# A nanobody interface with the MGS-like domain of carbamoyl phosphate synthase

The target was the MGS-like domain of the carbamoyl phosphate synthase large chain from Macrococcus caseolyticus: LQVKDHGTVLITVADKDKAEALGLAKRFHEVGYRIMATSGTAKLLKENDIPVVEVSKIGNEFNLLDVIRDGHVQIVINTMTKGKQIERDGFQIRRDSVDNGVPCLTSLDTARALLEVIESMTFNMNQM

The starting binder was a 112-residue nanobody: EVQLVESGGGLVQAGGSLRLSCVASGITSDNFVLAWYRQPPGNERDWVATISNRIIKYADSVKGRFTVSRDNAKNTLYLQMNSLEPEDTATYYCWDIYTNIWGQGTLVTVSS

This is the structural model for those sequences.
């Protein structure tokens, strides 16, 4: 039996959160999610052999806001970091997520809780 | 599995036009983001344009001269290049964001 593709989770987290986010990303991947991440997070995932699509931070190129707006992302995990630029980026990410009906999780505890629900649902789908 | 094959490159006079194609095989229809990049001789690869289901974006240097489009029935991405300049000389690559697959590239040379 094959686990169905659950879609894509976009992970953009503060440096202090990256180690914990790595564990969550592994578990999302195991239940069938595609992982997208910004450069620092993507580098960590690649170093740990987790398939990841690196997306650009907010800017002129096709970037993380564009993937949210285009409907490619089903879950956003964005933890806040201090600093005016980072706070502005976080606000844009959250606003665009809401505008496009995408859950935006701002704490890793909340992300873990959602993942546990998803893992339970995936287990039930694999049962006869 | 996904494969991308570019074609349509060649030698063209400044002011001329050229249409590049990128044929994609093995693509599933739901996650479709393709981009054109170019690598000028001796330089790094530069972003040119991206097309997704709802979004089309261009680098400032090509706006108004280049048009990206796609034919879903043929799984083909196009780059129409008009008003070509010698600075547009490069190997042009097609890239699929989701699989991180690149084509082999097609060379465009614009002579003055």
């Amino acid at each position: 039996l094959q686990v169905k593709d659950h879609g894509t989770v976009l992970i953009t987290v503060a440096d202090k959160d990256k180690a914990e986010a790595l564990g969550l990303a592994k578990r999302f991947h195991e239940v069938g999610y595609r992982i997208m991440a910004t450069s620092g997070t993507a580098k960590l995932l690649k170093e740990n052999d987790i398939p990841v699509v690196e997306v650009s931070k907010i800017g002129n190129e096709f970037n993380l806001l564009d993937v949210i707006r285009d409907g490619h992302v089903q879950i956003v995990i964005n933890t806040m970091t201090k600093g005016k630029q980072i706070e502005r980026d976080g606000f844009q990410i959250r606003r665009d997520s809401v505008d496009n009906g995408v859950p935006c999780l701002t704490s890793l505890d909340t992300a873990r809780a959602l993942l546990e629900v998803i893992e339970s649902m995936t287990f039930n789908m694999n049962q006869m | 599995e996904v494969q991308l094959v570019e074609s349509g490159g060649g030698l063209v006079q400044a002011g001329g036009s050229l249409r590049l194609s990128c044929v994609a095989s093995g693509i599933t229809s739901d996650n479709f983001v393709l981009a054109w990049y170019r690598q000028p001789p001796g330089n790094e690869r530069d972003w040119v344009a991206t097309i997704s289901n709802r979004i089309i974006k261009y680098a400032d240097s090509v706006k108004g001269r280049f048009t990206v489009s796609r034919d879903n029935a043929k799984n083909t991405l196009y780059l129409q290049m008009n008003s070509l300049e010698p600075e547009d000389t490069a190997t042009y690559y097609c890239w699929d964001i989701y699989t991180n697959i690149w084509g082999q590239g097609t060379l465009v040379t614009v002579s003055s």

The target site comprised strand residues R34 and M36, helix residues D66, V67 and D70, and loop residues V53 to V55, G59 to N63 and H72. Numbering is sequential along each chain, without an antibody scheme. Every structure and effect here was computed, and none was measured. Each mutant was built on and compared with the parent sequence, the best design at that point.

## The surface around target F62

The binder substitutions V33W and R54Y had a strongly negative predicted effect. V33 in CDR1 had rested against target F62 and H72, while R54 in CDR2 lay against target D70. The mutant could not be docked reliably, perhaps because tryptophan overfilled the valine's space.

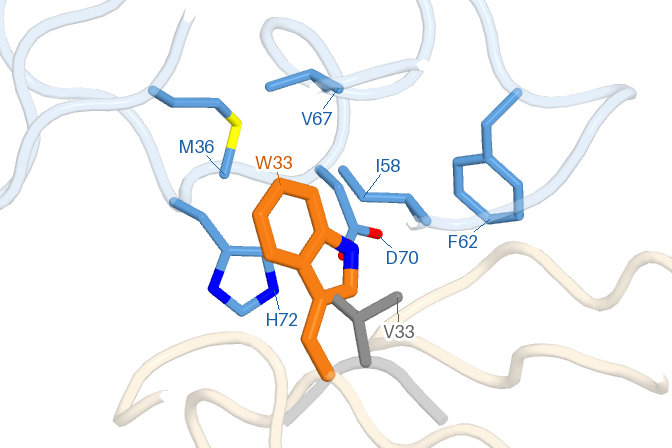
V33W near target F62, D70 and H72, with the old side chain gray, the new one orange and target residues blue. Throughout, dashed lines are the polar contacts of just the one model drawn; the text goes by what most predictions agree on, which may be fewer bonds.

With T50H and S52W, predicted binding was much worse. Both CDR2 residues had touched target F62, and S52 also hydrogen-bonded to target D70. No dependable pose emerged, suggesting too little room for these rings.

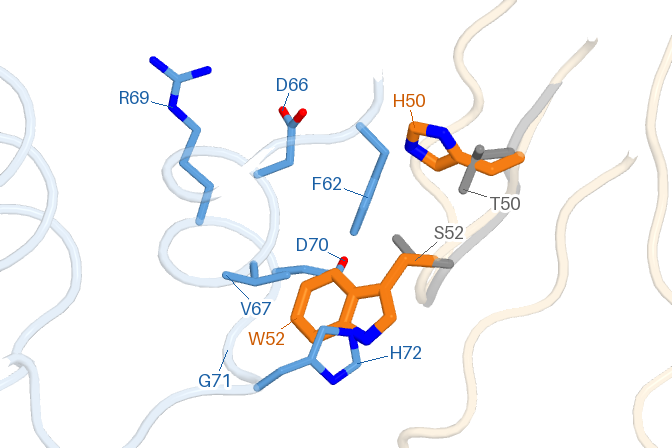
S52W and T50H, overlaid on the parent pose, near target F62, D70 and H72.

## The acidic edge and CDR3

K57L with I97V was predicted to bind far worse, and its placement was uncertain. K57 in CDR2 had formed a salt bridge with target D66 and hydrogen bonds to the backbone of target N60 and E61, which a leucine side chain cannot do. Valine also shortened CDR3 residue 97, which had touched target V53 and F62.

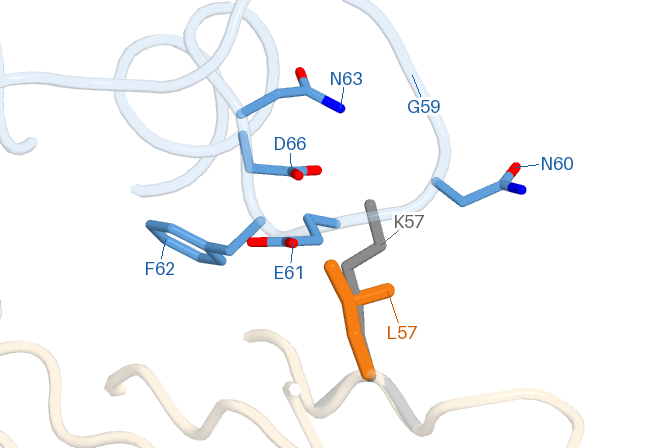
K57L, overlaid on the parent pose, near target N60, E61 and D66.

For K57R and Y98G, the predicted effect was strongly negative, with no trustworthy pose. Arginine kept the charge but changed its geometry. Glycine removed a CDR3 ring that had covered target R34, M36 and H72 and hydrogen-bonded to H72. Either change could have been responsible.

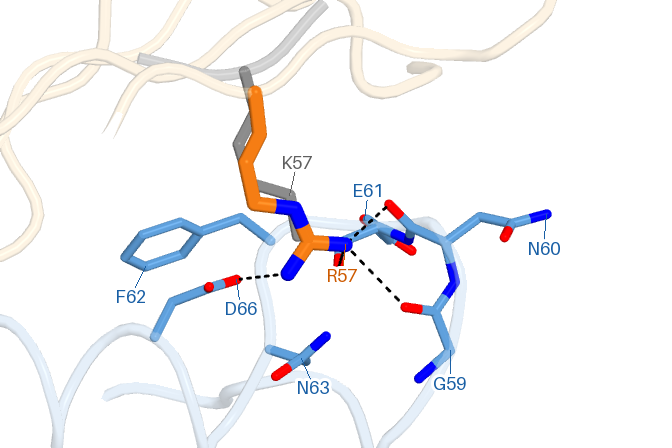
K57R beside target N60, E61 and D66.

## CDR2 against the target helix

The D30K and S52D mutant was predicted to bind worse and lacked a reliable pose. D30 in CDR1 had only grazed target H72. Aspartate at 52 replaced a hydrogen-bond donor to target D70 with a like charge, a plausible source of repulsion.

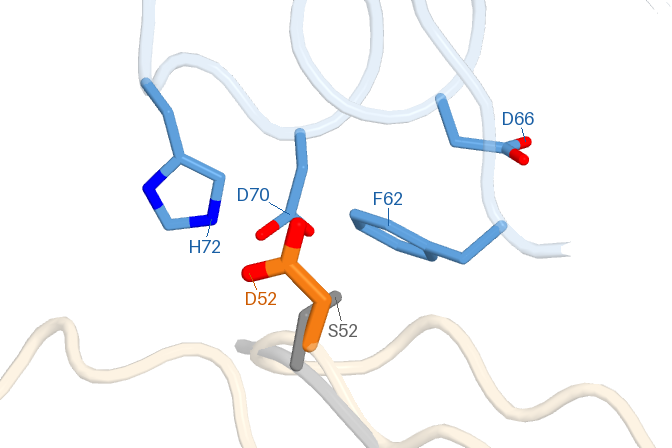
S52D, overlaid on the parent pose, near target F62 and D70.

Combining N31S, S52H and I55R gave a large negative predicted effect and no clear binding mode. N31 in CDR1 had been peripheral, whereas S52 and I55 in CDR2 both met target F62 and D70. Larger polar side chains may have crowded this surface, despite arginine's complementary charge.

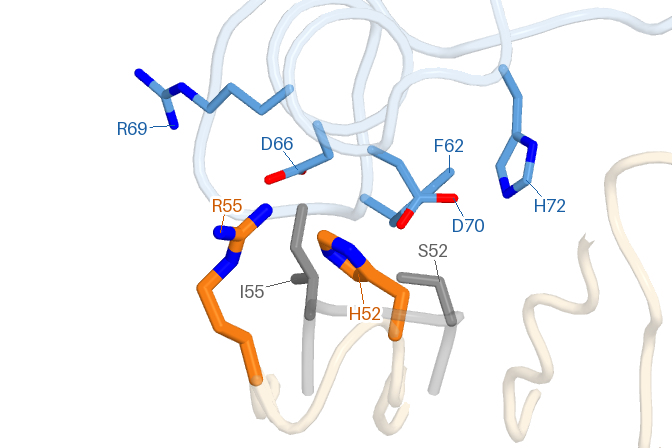
S52H and I55R beside target F62, D66 and D70.

S52A with K57P had a negative predicted effect. Alanine still touched target F62 and D70 but lost the hydrogen bond. Proline kept contact with target F62 while giving up the lysine's salt bridge and hydrogen bonds. New hydrogen bonds from binder R54 to the target R69 backbone and from the I55 backbone to target D70 apparently did not compensate.

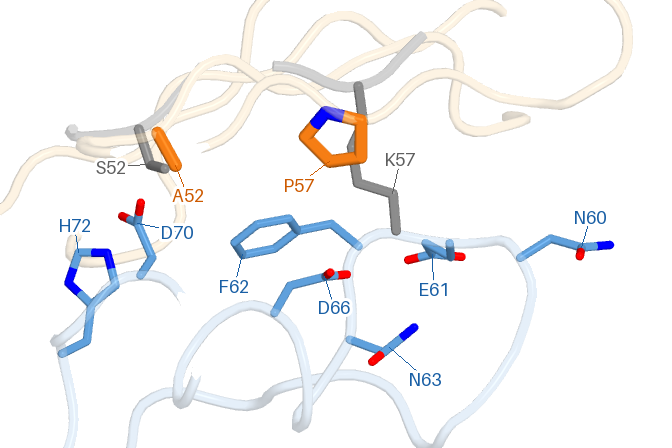
K57P and S52A near target E61, F62, D66 and D70.

## Target H72 and the N60 loop

The predicted effect of F32Y with Y98F was positive, and this mutant became the parent sequence. F98 still lay on target R34, M36 and H72, without the hydrogen bond. Y32 in CDR1 only brushed target D70 and H72, while binder R54 gained a hydrogen bond to the target R69 backbone. These modest shifts did not clearly explain the gain.

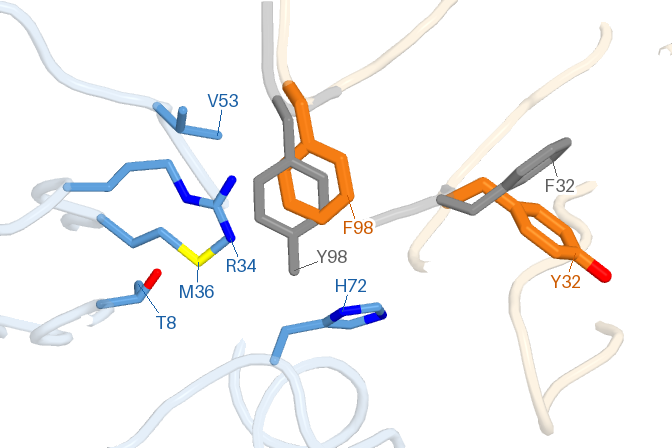
Y98F and F32Y with target R34, M36 and H72.

N31Y and K57Y made predicted binding much worse and left the pose unresolved. N31 had scarcely reached target H72, so the likelier cause was the loss of K57, whose salt bridge to target D66 a neutral ring could not replace.

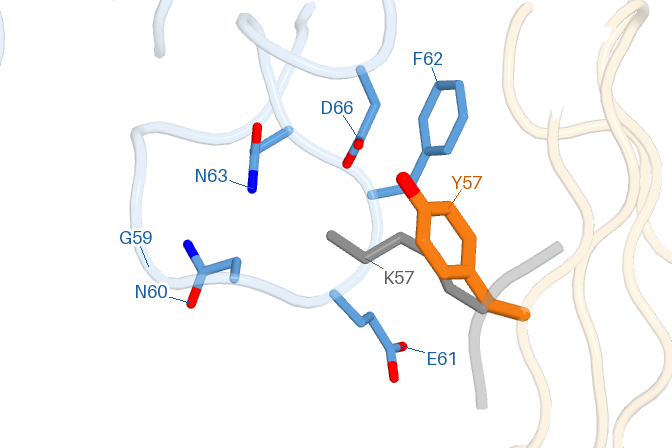
K57Y beside target E61, F62 and D66.

A strongly negative predicted effect followed K57P with F98R, and no credible complex was obtained. Proline again removed the charge facing target D66. Arginine replaced the ring on target M36 and may have been repelled by target R34.

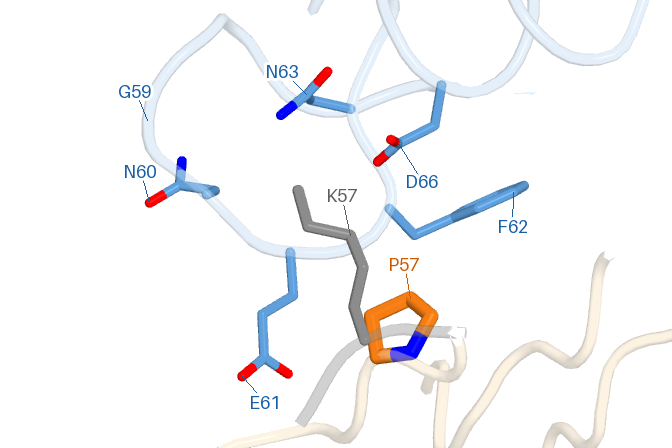
K57P beside target E61, F62 and D66.

The Y32R, I55S and K57E mutant was predicted to bind far worse, without a well-defined pose. Y32 had contributed little contact, but I55 had lain against target F62, D66, R69 and D70. Serine offered less surface, and glutamate reversed the charge facing target E61 and D66, probably causing repulsion.

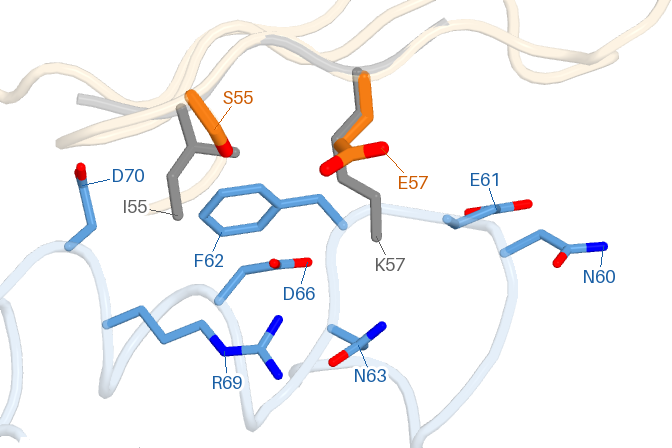
K57E and I55S, overlaid on the parent pose, near target E61, D66 and D70.

## The hydrophobic patch and its polar rim

With I55L, I97F and F98Y, predicted binding was better, and all three entered the parent sequence. In the preceding parent, I97 had touched only target V53, whereas F97 reached M36, V53, V55, F62 and V67. Filling this hydrophobic patch plausibly helped, although the substitution was not tested alone. Y98 restored its hydrogen bond to target H72, and binder N31 gained one. L55 kept only target F62 and D66, binder S52 left F62, and binder N53 lost its backbone bond to target D70.

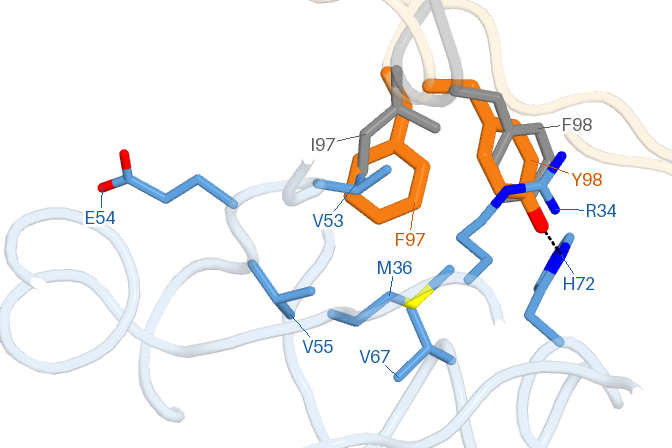
F98Y and I97F beside target M36, V53, V55, V67 and H72.

For S52N with K57H, the predicted effect was strongly negative and the docking unreliable. Asparagine may have been too large to reproduce the serine's bond to target D70. Histidine, short and mostly neutral, was a poor match for the lysine's salt bridge to target D66.

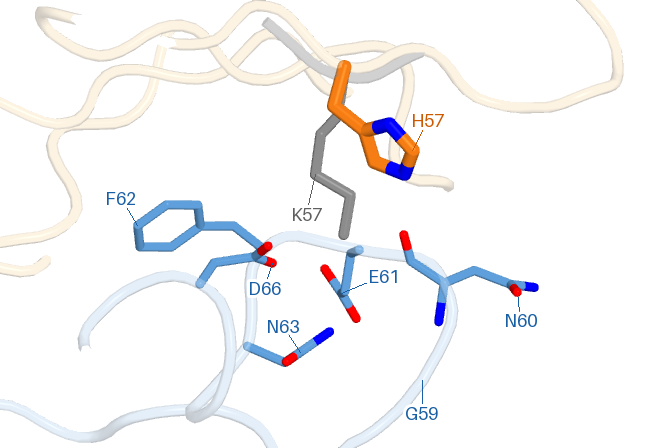
K57H, overlaid on the parent pose, near target N60, E61 and D66.

Y32D and S52L gave much worse predicted binding, with no convincing pose. Aspartate replaced a ring that had only skimmed target H72, while leucine added bulk and removed the hydroxyl bonded to target D70.

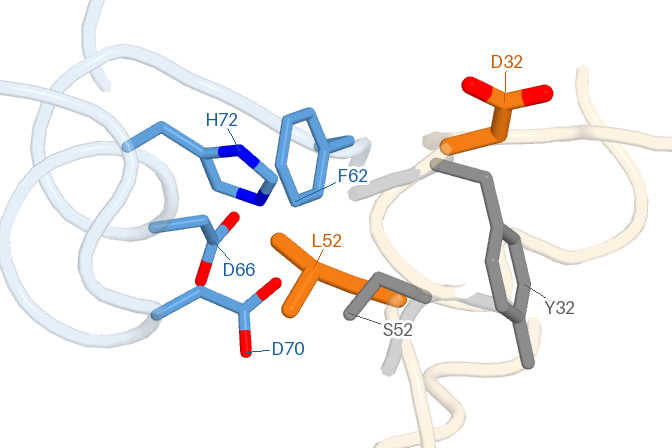
S52L and Y32D, overlaid on the parent pose, near target D70 and H72.

Together, T50S, R54N and Y98I had a large negative predicted effect. S50 still touched target F62. N54 hydrogen-bonded to target D70 but lost the arginine's salt bridge to it and the bond to the target R69 backbone. I98 touched only target H72, giving up R34, M36 and the hydrogen bond. Binder K57 also lost packing against target D66, so the damage may have been shared.

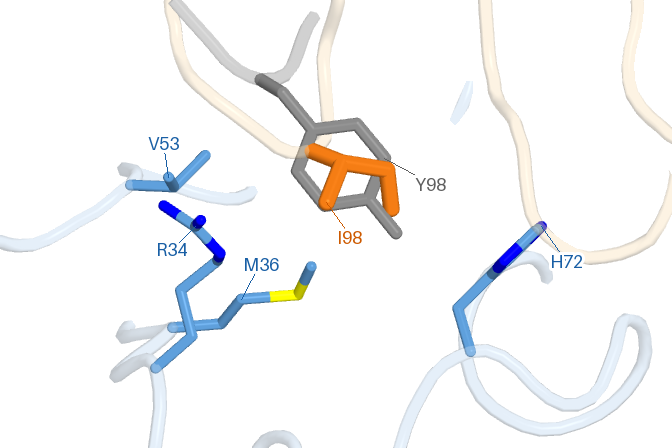
Y98I beside target R34, M36 and H72.

The N31D and S52T mutant was predicted to bind better and became the parent sequence. T52 kept the hydrogen bond to target D70 and added packing against target F62 and D70, suggesting that an extra methyl group suited this space. D31 lost the hydrogen bond to target H72, and binder L55 shifted from target D66 to D70.

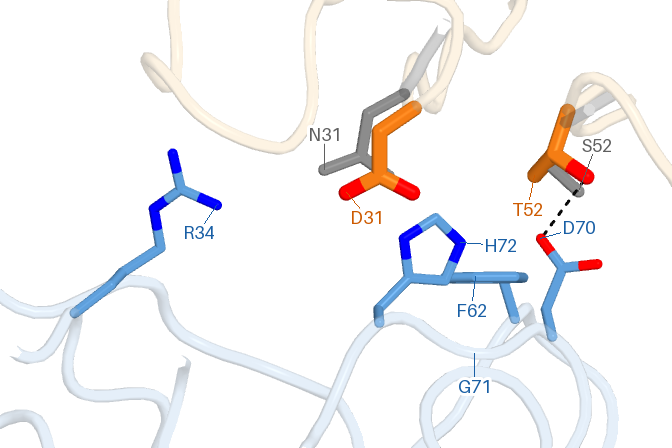
S52T and N31D near target F62, D70 and H72.

T52P, F97E and Y98E had a strongly negative predicted effect, and the binder adopted a different pose. P52 made no consistent target contact. E97 hydrogen-bonded to target T8 but retained only M36 from the hydrophobic patch, and E98 touched only target R34. Carboxylates were probably ill suited to this largely nonpolar surface.

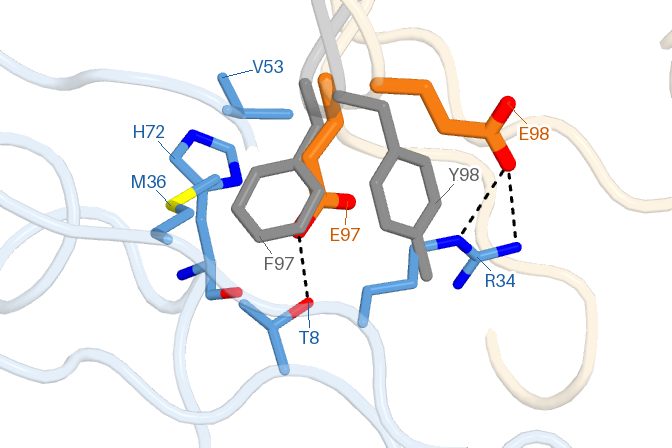
F97E and Y98E near target T8, R34 and M36, with the old binder overlaid on the new pose.

## The resulting interface

The best design carried N31D, F32Y, S52T, I55L and I97F, with tyrosine restored at 98. It was predicted to bind far better than the starting nanobody, through a confidently modelled interface.

Its sequence was: EVQLVESGGGLVQAGGSLRLSCVASGITSDDYVLAWYRQPPGNERDWVATITNRLIKYADSVKGRFTVSRDNAKNTLYLQMNSLEPEDTATYYCWDFYTNIWGQGTLVTVSS

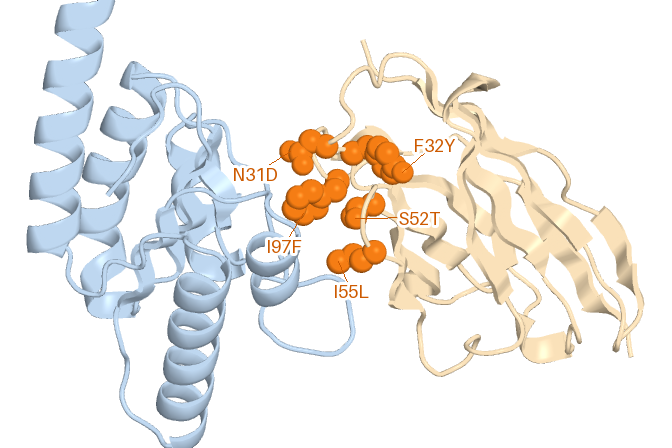
The final complex, with the target pale blue, the binder pale orange and side chains differing from the start as orange spheres.

Because substitutions always came in groups, individual preferences remain inferences. The predictions favored aromatic residues in CDR3: phenylalanine at 97 for the patch formed by target M36, V53, V55, F62 and V67, and tyrosine or phenylalanine at 98 over target R34 and M36. Around target F62, they favored compact V33 and T50, with leucine or isoleucine at 55.

On the acidic side, they favored a small hydroxyl residue at 52 and arginine at 54, both facing target D70, and lysine at 57 for target D66 and the N60–E61 backbone. Framework Y37 and W47 also contacted target E61. Every mutant that replaced K57 was predicted to bind worse, even with arginine. The predictions likewise argued against bulk at 33, 50 or 52, acidic residues facing target D66 or D70, and charged or smaller side chains in place of the CDR3 rings.